The starting design is a 65-residue minibinder that lays its first strand alongside a strand of its target, a thioesterase domain-containing protein from Hyphomicrobiales.

Target sequence: MSYEDLIKHTVARRPAAWELLGVGAVAYDPTRDRVVVEWHAEPRHCHSTEGHPKGGIVQGGIVTGWLDAAMATASLLRGEYLITVASLEIKVAFLLPAHPGLYRTYGKVVRQGRSIGFLEAELRDANDVLIATASSTAALRPKSPAVASPA

Starting binder: GHIYYYEPAKTKKEAEAKAKALKEATGTKVKVLEAEDKKGKSLGYAVLVKLTKNNPTNKKLRDKA

This is the structural model for those sequences.
Amino acid sequence: MSYEDLIKHTVARRPAAWELLGVGAVAYDPTRDRVVVEWHAEPRHCHSTEGHPKGGIVQGGIVTGWLDAAMATASLLRGEYLITVASLEIKVAFLLPAHPGLYRTYGKVVRQGRSIGFLEAELRDANDVLIATASSTAALRPKSPAVASPA
Amino acid sequence: GHIYYYEPAKTKKEAEAKAKALKEATGTKVKVLEAEDKKGKSLGYAVLVKLTKNNPTNKKLRDKA
């Protein structure tokens, strides 16, 4: 499958939740099974906005969503969108607060077999300061047998 | 290989504006890809460029990927 075909799948299959999360650009390196996803954090993502000198503090659930999206995307791209990816566990270390601004999550496949994927991500701000890290275990399943078999 | 960089867009007008800006910023060929559902309804756009190590304006994303 060409990468252009994979990108059409990513657009067609993009969760509406990514718009809520403030998604920007995506970069993908297939040789490293690694993605970078940009996020535009705005006051609507924050729980402490009124009078805050930095505009607010991004909620931990939003940060988790940014990390999860990068990990899941890396797994789906490695599987050429011929698999489903269901998170079994996501563990996040929140190292520093995030504020409105530009962020990037760096997601990668650590190991991916037929049924289980081990994924990692890190979140950095626009100055490349490490904000959070995550790891995940995911269950993998093939998509429809009719799509997977036709040869 | 290539590193694949894309920006999403909701409308064709937004996609075309992003494509113009991205071509100016990278100096490389840009493609606008449209996704549709089975009924032909637009699900949105991706504005795609293939990144190479020889394009210094994209070096930040290449080095981090």

Binder Tyr4 and Tyr6 make backbone hydrogen bonds with target Tyr28 and Val26, respectively. The binder's second and third strands cover a target helix, where binder Leu33 and Leu48 meet target Ile7 and binder Lys31 forms a salt bridge with target Glu4. All structures and effects on binding here are a computer model's presumably reasonable guesses, not measurements. Each edit changes a binder residue in the running best, which at first is the starting design.

## Glu7→Gln

Binder Glu7, in the first strand, rests against target Ala25. Does Glu7→Gln leave binding unchanged? Yes, predicted binding is about the same, and the edit is not kept. Glutamine still touches Ala25, which suggests that the negative charge matters little here. Elsewhere, binder Leu48 gains contact with target Glu4, while binder Ala65 loses a backbone hydrogen bond to target Arg34.

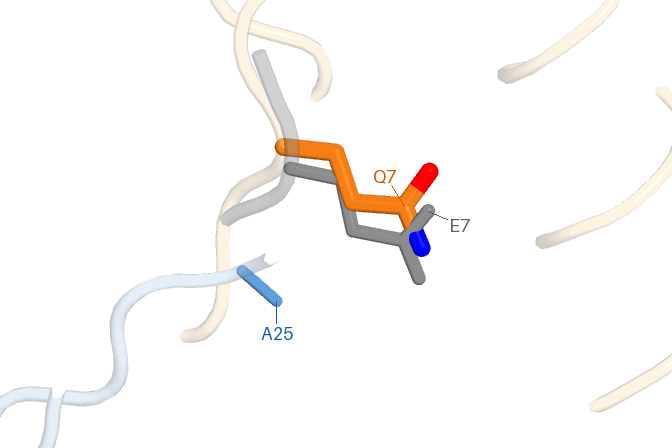
Glu7→Gln beside target Ala25, with the old side chain in gray, the new one in orange and the target in blue. These views use one predicted model apiece and draw its polar contacts as dashes; the discussion ignores those that don't recur across predictions.

## Tyr6→Phe

Binder Tyr6 lies against target Ile7 and Val26 and hydrogen-bonds to target Thr10. Is there any binding benefit from Tyr6→Phe? None. It is predicted to be a large liability, so tyrosine stays. The model cannot place this design reliably. Phenylalanine lacks only the hydroxyl, so that polar tip probably matters, perhaps in part through the bond to Thr10.

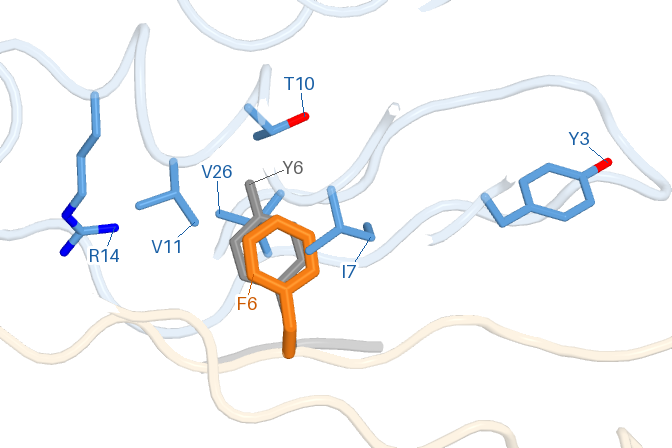
Tyr6→Phe among target Tyr3, Ile7, Thr10, Val11, Arg14 and Val26.

## Lys64→Ile

Lys64, in the binder's second helix, sits near another positive charge, target Arg104. Would Lys64→Ile hurt how this binder sticks to the target? Yes, it is predicted to hurt, and the edit is dropped. The binder's placement becomes uncertain. Removing a repulsion would normally help, so the starting contacts do not explain this result.

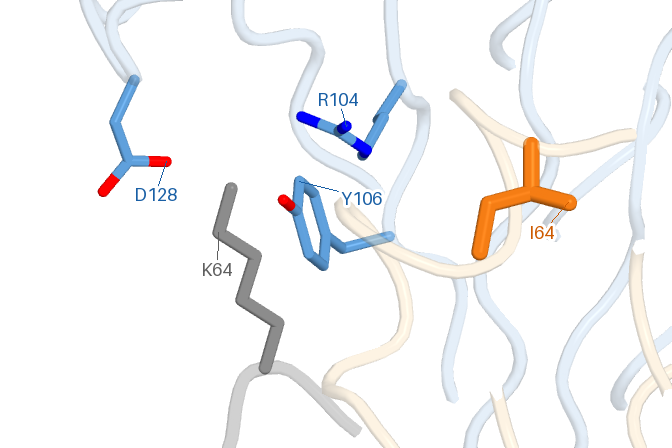
Lys64→Ile laid onto the earlier design's pose, near target Arg104, Tyr106 and Asp128.

## Pro8→Met

Binder Pro8, in the first strand, touches target Arg14. Is Pro8→Met a gain-of-affinity edit? Yes, predicted affinity improves, and this design becomes the running best. Methionine keeps the Arg14 contact and also reaches target Val11 and Val23. Its long, flexible side chain likely covers a nonpolar patch that proline's compact ring leaves open.

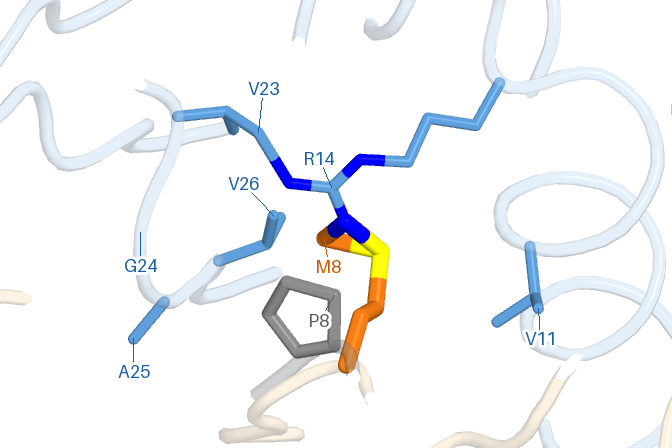
Pro8→Met with target Val11, Arg14 and the stretch from Val23 to Val26.

## Tyr5→Phe

Binder Tyr5 leans on target Ala25 from the first strand. Does Tyr5→Phe compromise binding relative to the running best? Yes, it severely compromises predicted binding and is set aside. No dependable bound arrangement emerges. Again a hydroxyl seems important, although the contact with Ala25 does not reveal why.

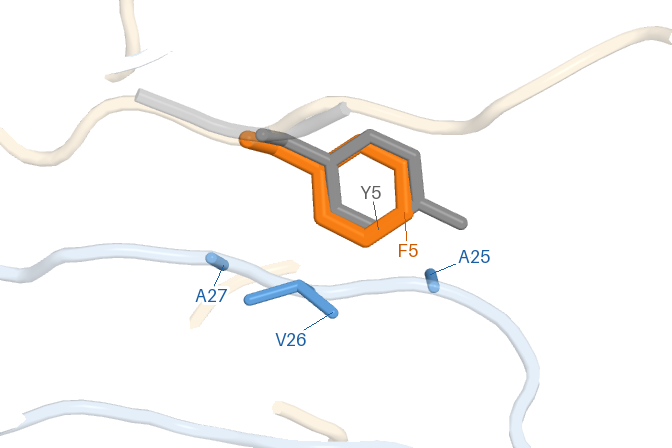
Tyr5→Phe next to target Ala25, Val26 and Ala27.

## Leu48→Asp

Leu48, in the binder's third strand, presses against target Ile7. Does Leu48→Asp leave binding unchanged? No, computed binding goes down sharply, and leucine is retained. The model finds no convincing fit. Aspartate is shorter and charged, so it probably loses the hydrophobic contact and also pays to shed water beside a side chain that cannot balance its charge.

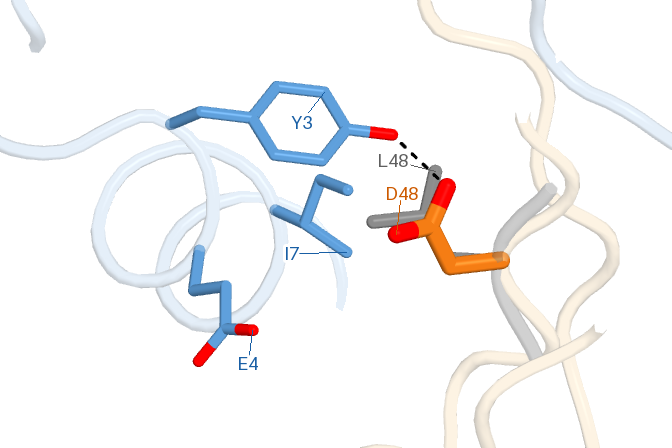
Leu48→Asp facing target Tyr3, Glu4 and Ile7.

## Ala46→Leu

Binder Ala46, also in the third strand, only grazes target Ile7 and Val11. Does any binding benefit come from Ala46→Leu? None. The prediction is far worse, so alanine stays. How this design would dock is unclear. A light contact need not mean spare room, and leucine may crowd the target helix or the binder's own neighboring side chains.

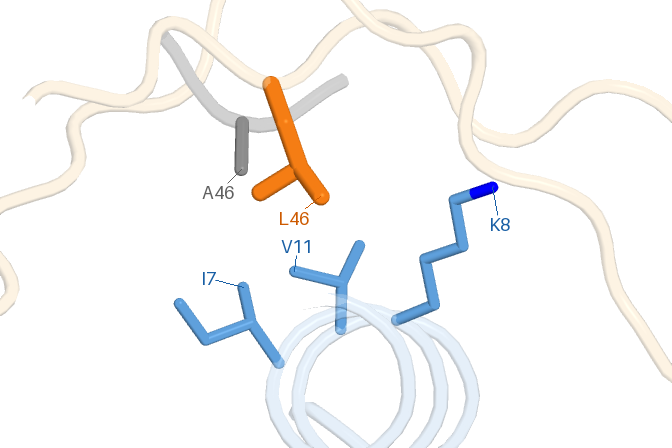
Ala46→Leu near target Ile7, Lys8 and Val11.

## Glu7→Tyr

Binder Glu7 still sits against target Ala25. Would Glu7→Tyr hurt the binder's hold on the target? Yes, it is predicted to hurt a great deal, and glutamate remains. The model settles on no trustworthy complex. Since the similarly sized glutamine is tolerated, the bulky ring is a likelier cause than the loss of charge.

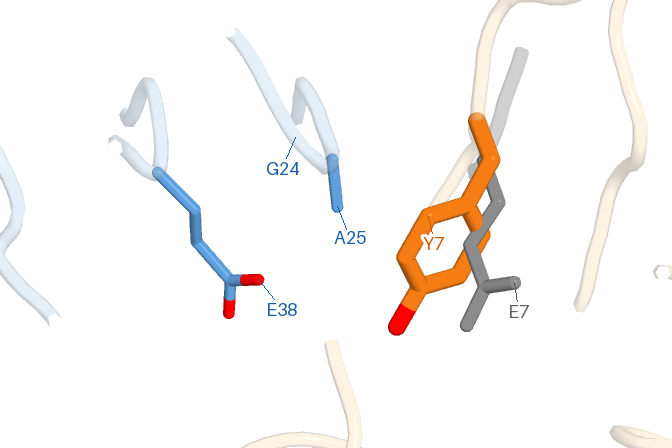
Glu7→Tyr with target Gly24, Ala25 and Glu38.

## Tyr4→Val

In the running best, binder Tyr4 contacts target Tyr3, Ile7 and Pro30 while its backbone pairs with target Tyr28. Does Tyr4→Val bring a gain in affinity? No, it reduces predicted affinity and is not carried forward. Valine keeps all those partners, but binder Leu48 loses touch with target Ile7. Although valine suits strands, the larger ring probably covers this surface more fully and supports the packing nearby.

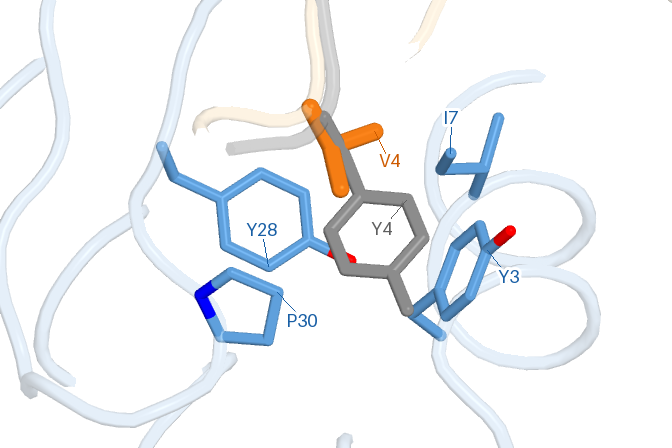
Tyr4→Val among target Tyr3, Ile7, Tyr28 and Pro30.

## Val32→Ile

Val32, in the binder's second strand, has no consistent contact with the target. Does Val32→Ile compromise binding relative to the running best? No, it is a predicted improvement, and Ile32 joins Met8 in the new running best. Isoleucine makes no lasting target contact either, so the interface offers no explanation. Its extra carbon may improve packing within the binder.

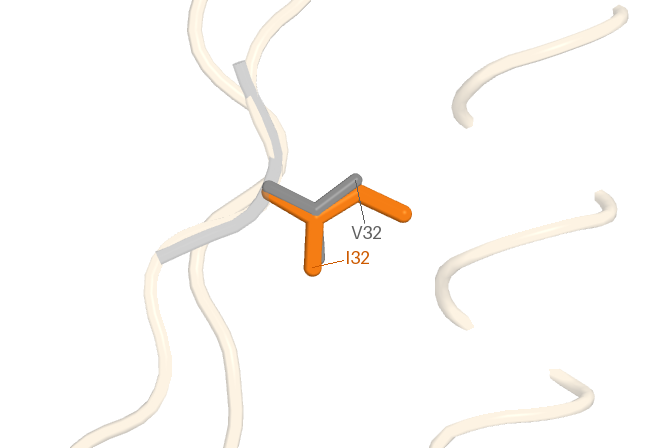
Val32→Ile, with no target residue close enough to be drawn.

## Ala65→Leu

Ala65, the binder's C-terminal residue, hydrogen-bonds through its backbone to target Arg34. Does Ala65→Leu leave binding unchanged? No, predicted binding goes up by a large margin, making this design the running best.

Leucine settles onto target Ala27 and Val36, and its backbone now bonds to target Arg32 as well as Arg34. The larger nonpolar side chain likely anchors the end of the chain on the target's sheet. Binder Tyr5 also gains packing and a hydrogen bond with target Glu38, which suggests a possible role for the hydroxyl that Tyr5→Phe removes.

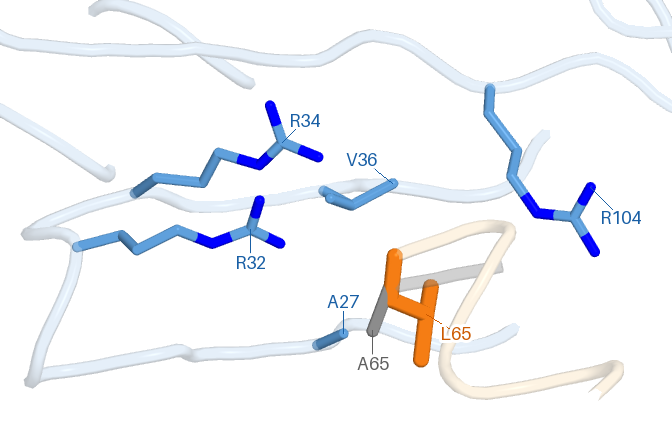
Ala65→Leu with target Ala27, Arg32, Arg34, Val36 and Arg104.

## Tyr6→Gln

Binder Tyr6 now touches target Ile7 and Val26 and pairs with the backbone of Val26, but shows no bond to target Thr10. Is there any binding benefit from Tyr6→Gln? None. It is a major predicted liability and is discarded.

Glutamine keeps those contacts and adds a hydrogen bond to target Tyr3, while binder Ala46 comes against target Ile7. However, binder Tyr4 loses Ile7, and binder Tyr5 loses its hold on target Glu38. A polar tip without the ring apparently cannot keep the strand seated in the same way.

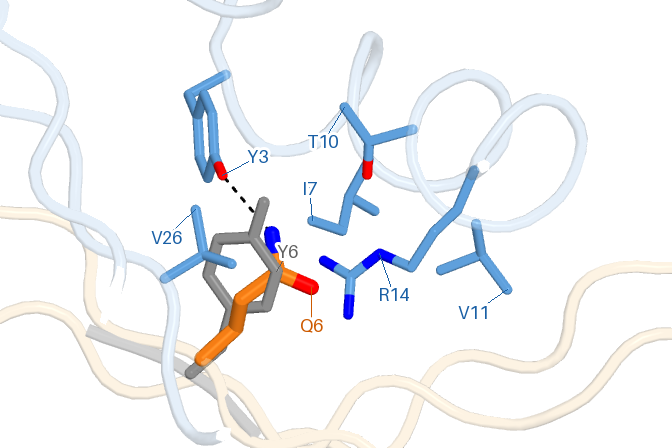
Tyr6→Gln surrounded by target Tyr3, Ile7, Thr10, Val11, Arg14 and Val26.

## Tyr6→Glu

With binder Tyr6 still against target Ile7 and Val26, would Tyr6→Glu hurt how the binder sticks? Yes, it is expected to hurt badly, so tyrosine stays. The bound position can no longer be predicted with confidence. Glutamate removes the ring and puts a charge beside nonpolar residues. Together with phenylalanine and glutamine, it suggests that this site favors both the ring and the hydroxyl.

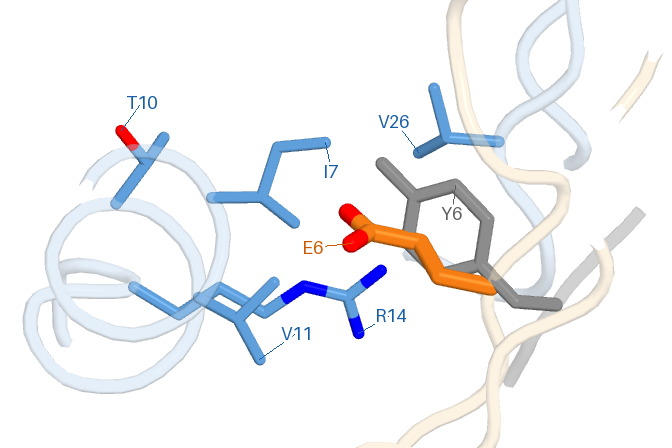
Tyr6→Glu near target Ile7, Thr10, Val11, Arg14 and Val26.

## Glu36→Lys

Glu36, in the binder's second strand, has no regular partner on the target. Is Glu36→Lys a gain-of-affinity edit? No, predicted affinity is essentially unchanged, and the running best stands. Lysine finds no regular partner either, which is probably why even a charge reversal makes so little difference.

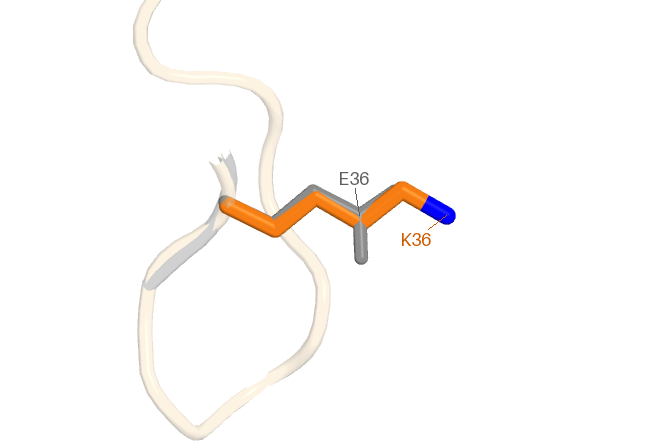
Glu36→Lys, with no target residue near enough to show.

## Met8→Asp

Binder Met8 now nestles among target Val11, Arg14, Trp18 and Val23. Does Met8→Asp compromise binding relative to the running best? Yes, modelled binding suffers greatly, and methionine is kept.

Aspartate forms a salt bridge with Arg14, touches target Val26 and hydrogen-bonds to its backbone, while binder Tyr6 packs against and bonds to target Thr10. Yet position 8 no longer reaches Val11, Trp18 or Val23. The new polar contacts apparently cannot repay the lost hydrophobic packing, and the bonds to Val26 hint that the strand has shifted.

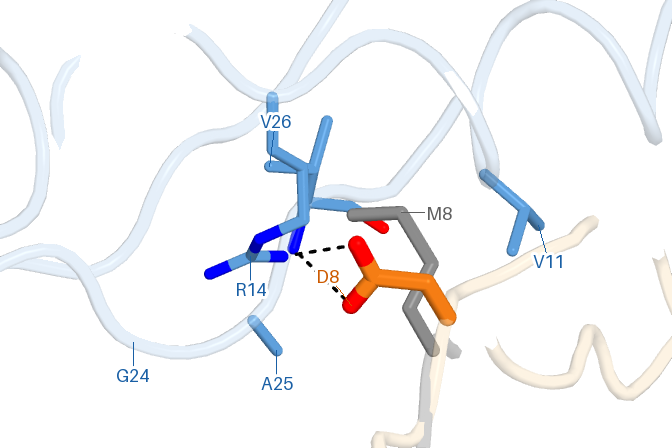
Met8→Asp, with the old binder laid onto the new pose, beside target Val11, Arg14, Gly24, Ala25 and Val26.

## Thr57→Lys

Thr57 lies in a binder loop and makes no sustained contact with the target. Does Thr57→Lys leave binding unchanged? Yes, the prediction is about the same, and the edit is not adopted. Lysine does not engage the target steadily either, so its charge is presumably accommodated by water.

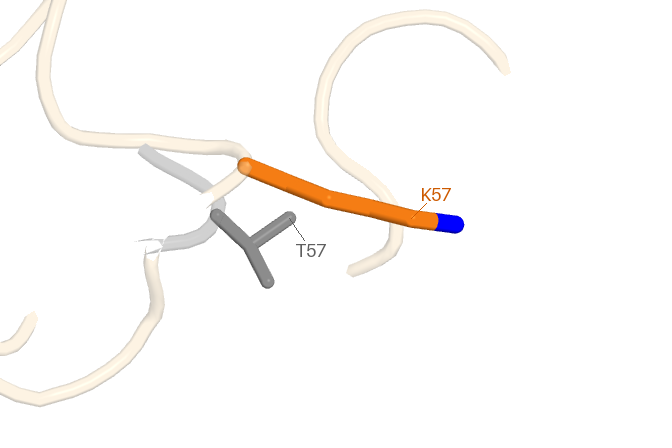
Thr57→Lys, with no target residue close enough to appear.

## The overall best design

The best design carries Pro8→Met, Val32→Ile and Ala65→Leu. It is predicted to bind far better than the start, with a confidently modelled interface.

Final binder: GHIYYYEMAKTKKEAEAKAKALKEATGTKVKILEAEDKKGKSLGYAVLVKLTKNNPTNKKLRDKL

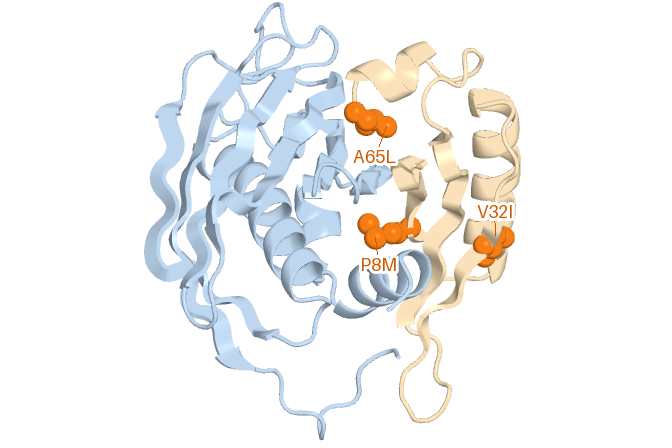
The whole final complex, with the target in pale blue, the binder in pale orange and the side chains that differ from the start as orange spheres.

## What this target wants

The predictions favor a binder strand that pairs with the backbone of target Val26 and Tyr28 and carries tyrosines at positions 4, 5 and 6. Binder Tyr4 covers target Tyr3, Ile7 and Pro30, binder Tyr5 bonds to target Glu38, and binder Tyr6 lies against target Ile7 and Val26. Even phenylalanine is a poor substitute at positions 5 and 6.

They also favor sizeable nonpolar side chains around that strand: methionine at binder position 8 for the patch of target Val11, Trp18 and Val23, leucine at 48 for target Ile7, and leucine at 65 for target Ala27 and Val36. Isoleucine is preferred to valine at 32, perhaps for the binder's own fold. Lysine is preferred to isoleucine at 64 despite nearby target Arg104, possibly because it can form a salt bridge with target Asp128 and a hydrogen bond to the backbone of target Ala126, as it does in the final design.

The predictions argue against negative charge at binder positions 6, 8 and 48, against added bulk at 7 and 46, and against a smaller side chain at 4. The charge changes tried at 7, 36 and 57 make little predicted difference.